# Nanobody variants against a Thermus DUF5615 protein

The starting design is a 118-residue nanobody that sits against the C-terminal strand of a DUF5615 domain-containing protein from Thermus, reaching a neighbouring helix and loops.

Target: MRLLLDENVERALFLGLKRRHPGLDVVRVVDVGLGGRSDAEVLEWAAREGRVLVSRDHATLSAEAARRIEEGRPMSGLILLRRGVGVGRILEDLELLLTAARPGELENAILYLPF

Starting design: EVQLVESGGGLVQPGGSLTLSCAASGSSFRIYQAAWYRQAPGKKRELVAGIFNNGFTIYADSVKGRFTISRDNAKNSVYLQMNSLRAEDTAVYYCAVDDESDPFDLHWGQGTLVTVSS

Numbering is sequential along each chain, with no antibody scheme. Binder Tyr32, Gln33 and Tyr37 hydrogen-bond to the target backbone at Ile110, Tyr112 and Phe115. In CDR2, Phe52 and Ile58 lie against target Phe115, while CDR3 meets target Arg82 through Asp98, Pro103 and Leu106. All structures and binding outcomes here are computed predictions, not measurements.

## Trial 1: Gln33Glu, Thr57Ala and Phe104Glu

Predicted binding after Gln33Glu, Thr57Ala and Phe104Glu is stronger than at the start. Glu33 keeps the backbone bond to target Tyr112 and adds a salt bridge to target Arg82, a plausible source of the gain. Glu104 trades contact with target His58 and Ala59 for a backbone bond to that arginine, and Ala57 only grazes the target. All three swaps carry forward.

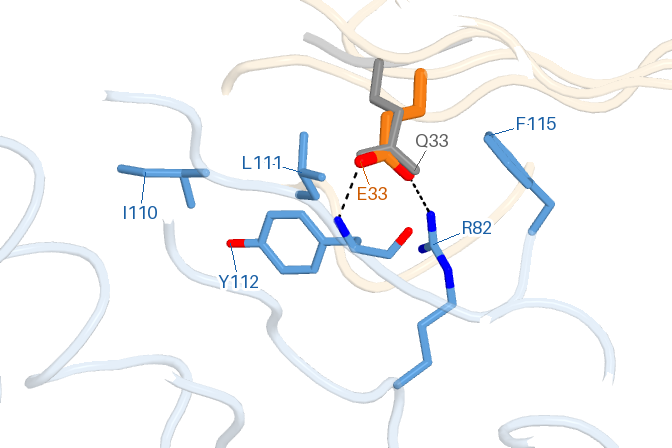
Gln33Glu near target Arg82, Tyr112 and Phe115, with the old side chain gray, the new one orange and target residues blue. Throughout, dashed lines are the polar contacts of just the one model drawn; the text follows the consensus of the predictions, so the two can differ.

## Trial 2: Phe56Ile and Leu106Glu

According to the prediction, the Phe56Ile and Leu106Glu variant binds better than the best design so far. The smaller Ile56 still touches target Leu97 and Glu105 but leaves Ala100 and Ala101, and binder Glu106 lets go of target Arg82. These contacts do not explain the gain. Both swaps are kept.

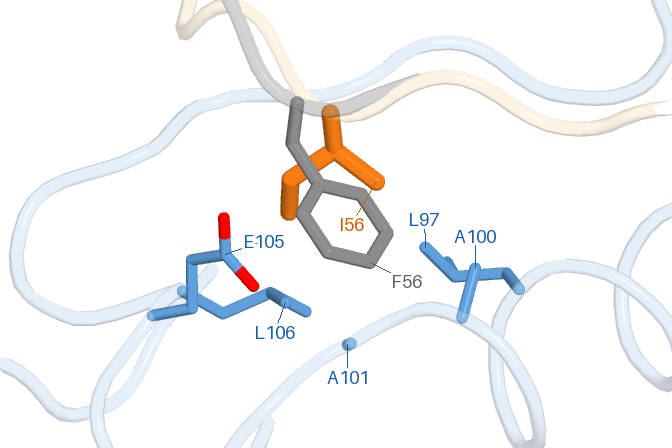
Phe56Ile beside target Leu97, Ala100, Ala101 and Glu105.

## Trial 3: Ile58Thr, Pro103Ala and Glu104Pro

With Ile58Thr, Pro103Ala and Glu104Pro, the modelled grip loosens. Thr58 keeps target Leu96 but loses Asp93 and Phe115. The two CDR3 positions give up their hydrogen bonds to target Arg82 and His58, so either region could account for the loss. The swaps are dropped.

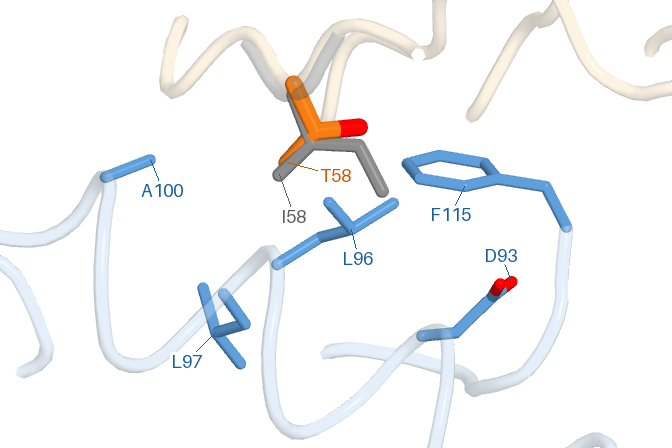
Ile58Thr beside target Asp93, Leu96 and Phe115.

## Trial 4: Asn54Trp and Glu104Trp

The thing to know about Asn54Trp with Glu104Trp is that it greatly weakens the predicted interaction. Both tryptophans touch more of the target, but hydrogen bonds to the target's Glu105 backbone and His58 disappear. Added bulk seems a poor substitute for these polar contacts, and neither swap is kept.

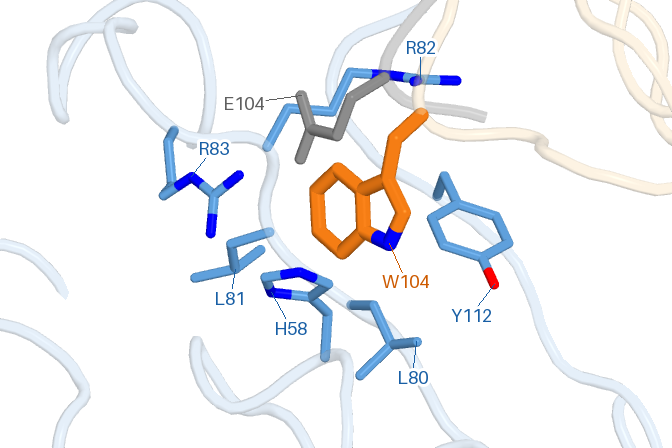
Glu104Trp among target His58, Leu80, Leu81, Arg82 and Tyr112.

## Trial 5: Phe52Glu and Glu104Asn

Modelling suggests that, with Phe52Glu and Glu104Asn, the binder loses much of its affinity. No reliable pose emerges, and the pair is dropped. Phe52 normally rests among target Leu97, Leu111, Leu113 and Phe115, an oily patch where burying a carboxylate would probably be costly.

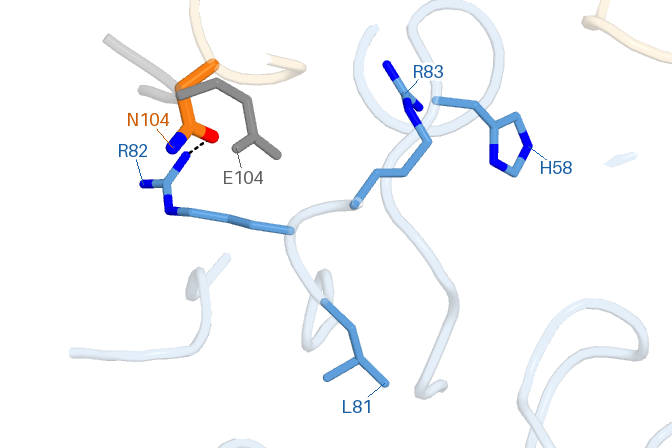
Glu104Asn with target His58, Arg82 and Arg83.

## Trial 6: Gly50Tyr and Asn54Ile

If Gly50Tyr and Asn54Ile are made, the binder is expected to bind far worse. Tyr50 gains a hydrogen bond to target Arg82, but binder Ala35 and Tyr37 lose interactions with target Phe115, which suggests crowding. Ile54 also forfeits the bond to target Glu105. Neither swap stays.

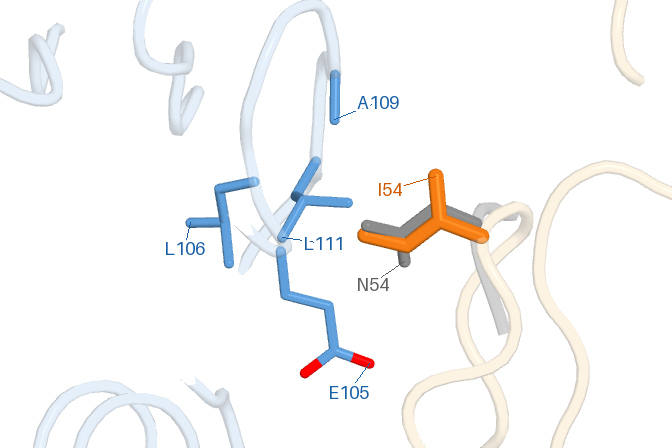
Asn54Ile beside target Glu105, Ala109 and Leu111.

## Trial 7: Glu33Met and Ile58Tyr

Computed binding after Glu33Met and Ile58Tyr is much weaker. The variant cannot be placed with confidence and is set aside. Methionine cannot form the salt bridge to target Arg82, and tyrosine may be too large for the space by target Leu96 and Phe115.

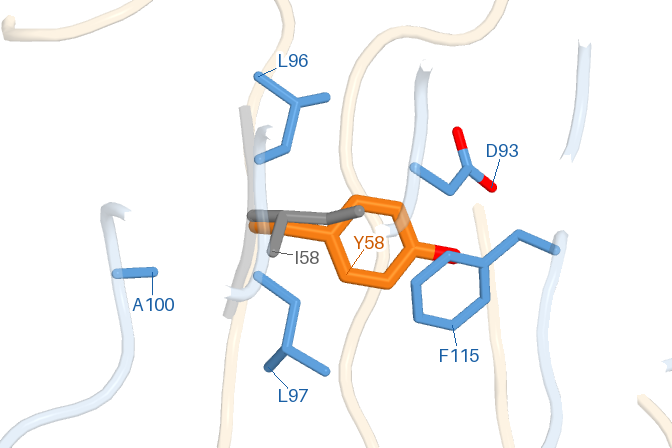
Ile58Tyr laid onto the earlier design's pose, near target Asp93, Leu96 and Phe115.

## Trial 8: Glu33Lys and Ala35Gly

The Glu33Lys and Ala35Gly variant is predicted to bind far worse than the best design so far. Lys33 puts a positive charge beside target Arg82, probably turning attraction into repulsion. Gly35 lacks the methyl group that rested on target Phe115. Both swaps are dropped.

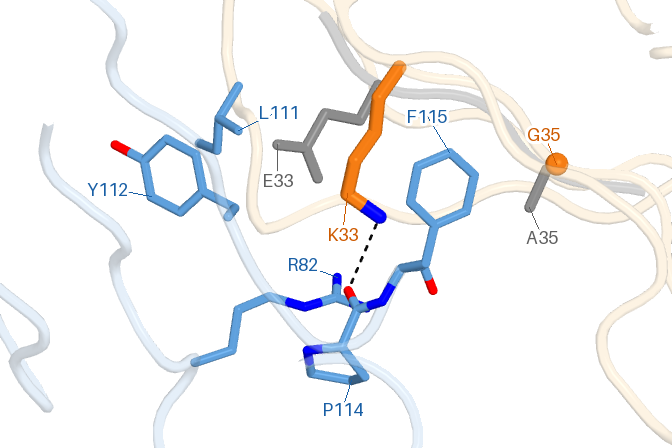
Glu33Lys and Ala35Gly near target Arg82, Pro114 and Phe115.

## Trial 9: Phe52Met and Pro103Tyr

With Phe52Met and Pro103Tyr, the predicted grip loosens sharply. The pose shifts, and Met52 touches target Leu106 and Leu111 but loses Leu97, Leu113 and Phe115. Tyr103 preserves the proline's contacts, so the missing ring at binder position 52 is the likelier cause. Neither is kept.

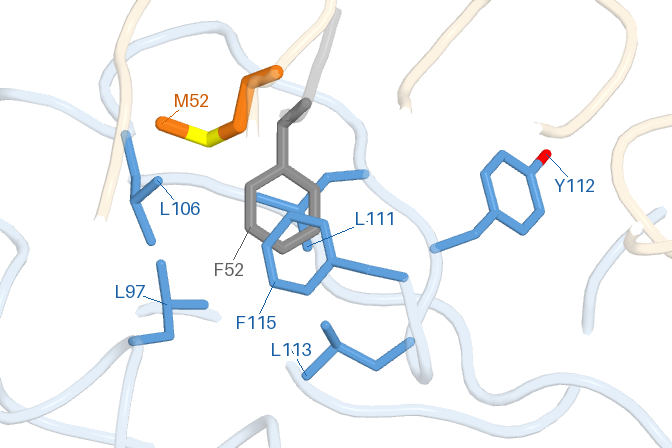
Phe52Met among target Leu97, Leu111, Leu113 and Phe115.

## Trial 10: Ile56Phe and Ile58Ala

The main point about Ile56Phe with Ile58Ala is that it greatly weakens the modelled interaction. Phe56 covers more of the target, while the short Ala58 no longer reaches target Asp93 or Leu96. The wider contact apparently cannot make up for that gap along the helix, and the pair is dropped.

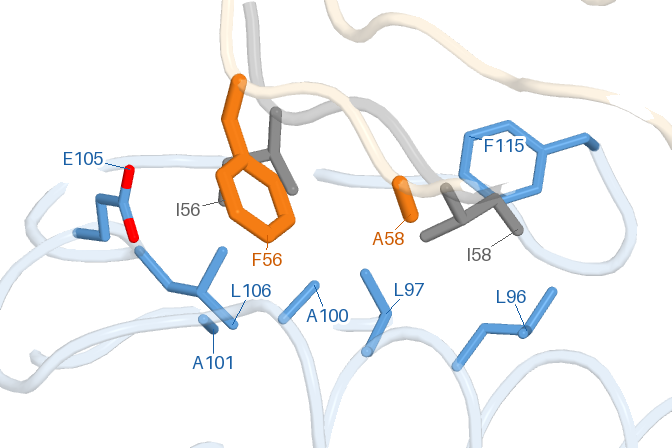
Ile56Phe and Ile58Ala near target Leu96, Leu97, Ala100 and Phe115.

## Trial 11: Glu33Val and Ala35Tyr

Modelling suggests that Glu33Val and Ala35Tyr cost the binder a great deal of affinity. No dependable pose is found. Valine removes the charge facing target Arg82, and tyrosine may not fit where alanine meets target Phe115. Neither carries forward.

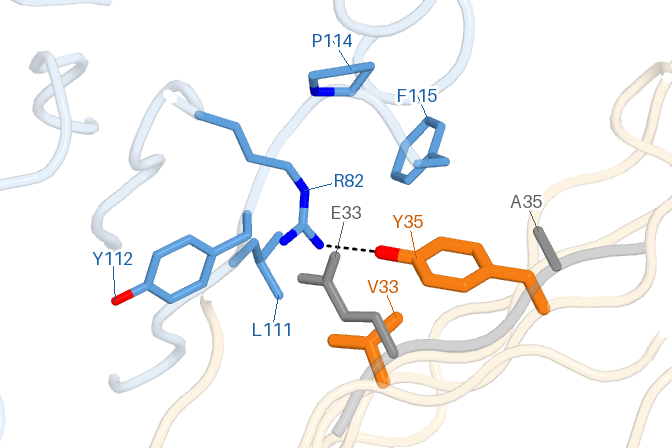
Glu33Val and Ala35Tyr with target Arg82, Tyr112 and Phe115.

## Trial 12: Asp98Ser and Glu106Leu

If Asp98Ser and Glu106Leu are made, the binder is predicted to bind better. Ser98 gives up a salt bridge to target Arg82, but the restored binder Leu106 lies against target Arg82 and Phe115. Binder Tyr37 and Glu104 regain hydrogen bonds to target Arg89 and Arg82, respectively. With Glu33 already pairing with the latter, nonpolar cover may serve better than further acids. Both swaps carry forward.

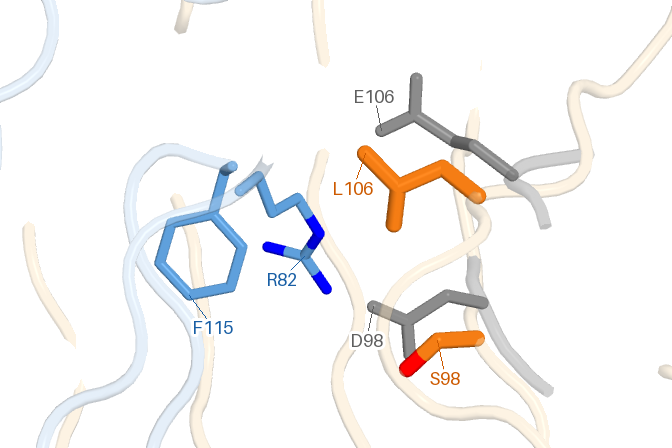
Glu106Leu and Asp98Ser beside target Arg82 and Phe115.

## Trial 13: Ile56Phe and Glu104Tyr

Predicted binding after Ile56Phe and Glu104Tyr is weaker. In the best design so far, Glu104 forms a salt bridge with target Arg83. Tyr104 loses it and bonds to the backbone of target Leu81, while Phe56 adds target Ala100 and Ala101. The lost charge pair may outweigh these additions, and the swaps are dropped.

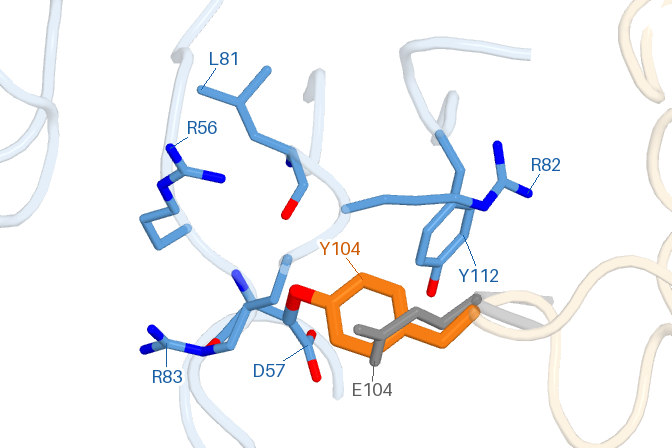
Glu104Tyr among target Leu81, Arg82, Arg83 and Tyr112.

## Trial 14: Tyr32Leu and Gly50Leu

According to the prediction, the Tyr32Leu and Gly50Leu variant binds far worse. Leu32 loses the hydrogen bond to target Ile110. The pose shifts, with Leu50 meeting target Phe115 as binder Phe52 and Ile58 leave it, again suggesting crowding. Neither swap stays.

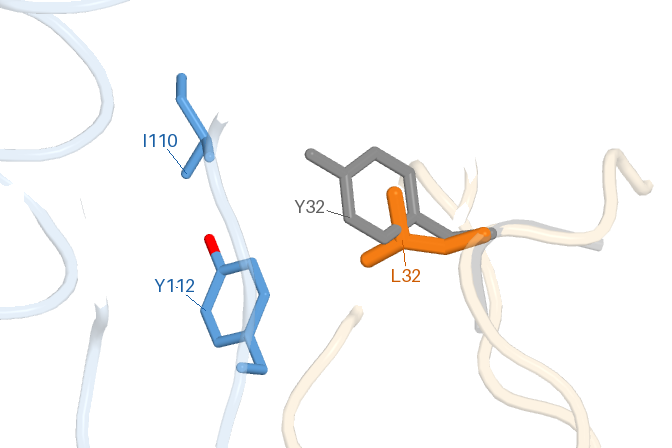
Tyr32Leu beside target Ile110 and Tyr112.

## Trial 15: Tyr32Gly and Pro103Thr

With Tyr32Gly and Pro103Thr, the computed grip loosens. Gly32 loses hold of target Ile110 and Tyr112. New hydrogen bonds to those residues, from binder Asn53 and Thr103 respectively, may soften the loss. The pair is set aside.

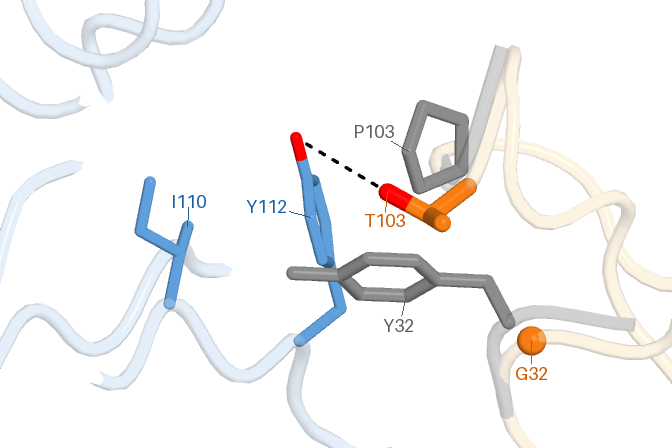
Pro103Thr and Tyr32Gly beside target Ile110 and Tyr112.

## Trial 16: Gly50Tyr and Asn54His

What matters about Gly50Tyr with Asn54His is that it severely weakens the predicted interaction. The pose is too uncertain to read contacts from, though the result fits the earlier signs of limited room at binder position 50. Both swaps are dropped.

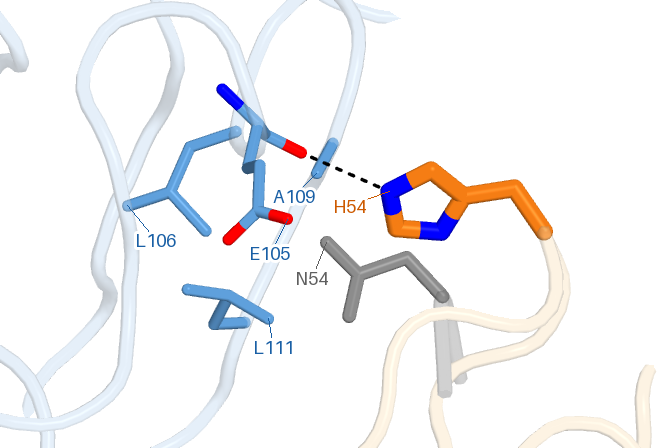
Asn54His with target Glu105, Ala109 and Leu111.

## Trial 17: Glu33Phe and Ile56Tyr

Modelling suggests that, with Glu33Phe and Ile56Tyr, affinity falls steeply. There is no trustworthy pose, but losing the salt bridge to target Arg82 and adding two bulky rings are plausible causes. Neither is kept.

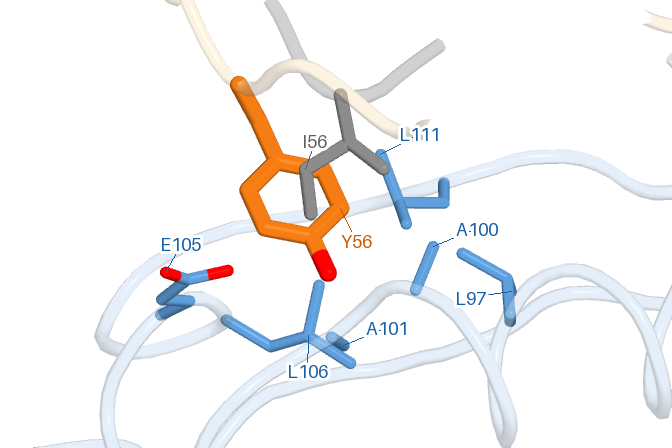
Ile56Tyr with target Leu97, Ala100 and Glu105.

## Combined swaps: Gln33Glu, Phe56Ile, Thr57Ala, Asp98Ser and Phe104Glu

The best design overall comes from trial 12 and is predicted to bind far better than the start, with a confidently modelled interface.

Final design: EVQLVESGGGLVQPGGSLTLSCAASGSSFRIYEAAWYRQAPGKKRELVAGIFNNGIAIYADSVKGRFTISRDNAKNSVYLQMNSLRAEDTAVYYCAVSDESDPEDLHWGQGTLVTVSS

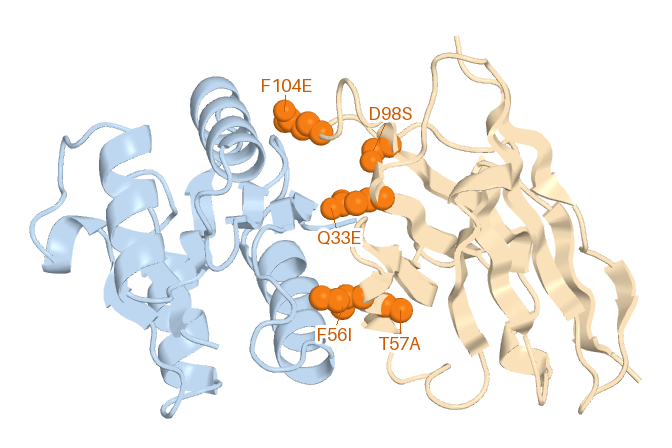
The whole final complex, with the target pale blue, the binder pale orange and side chains that differ from the start as orange spheres.

## What this target wants

Every trial combines swaps, so the role of each position is an inference. The predictions favor acids at binder positions 33 and 104, facing target Arg82 and Arg83. Around target Phe115 and the nearby helix, they favor nonpolar binder side chains: a small Ala35, an aromatic Phe52, and isoleucines at 56 and 58. Binder Tyr32, Tyr37 and Asn54 supply hydrogen bonds to the target backbone, and Pro103 rests on target Tyr112. Leucine at binder position 106 is favored together with Ser98, although glutamate there also appears in an improved variant.

The predictions argue against bulk at binder position 50, a positive or hydrophobic residue at 33, shorter side chains at 58, and removing the rings at 32 or 52. Touching more of the target is not enough, since large aromatics at binder positions 54, 56 and 104 widen the contact in variants predicted to bind worse.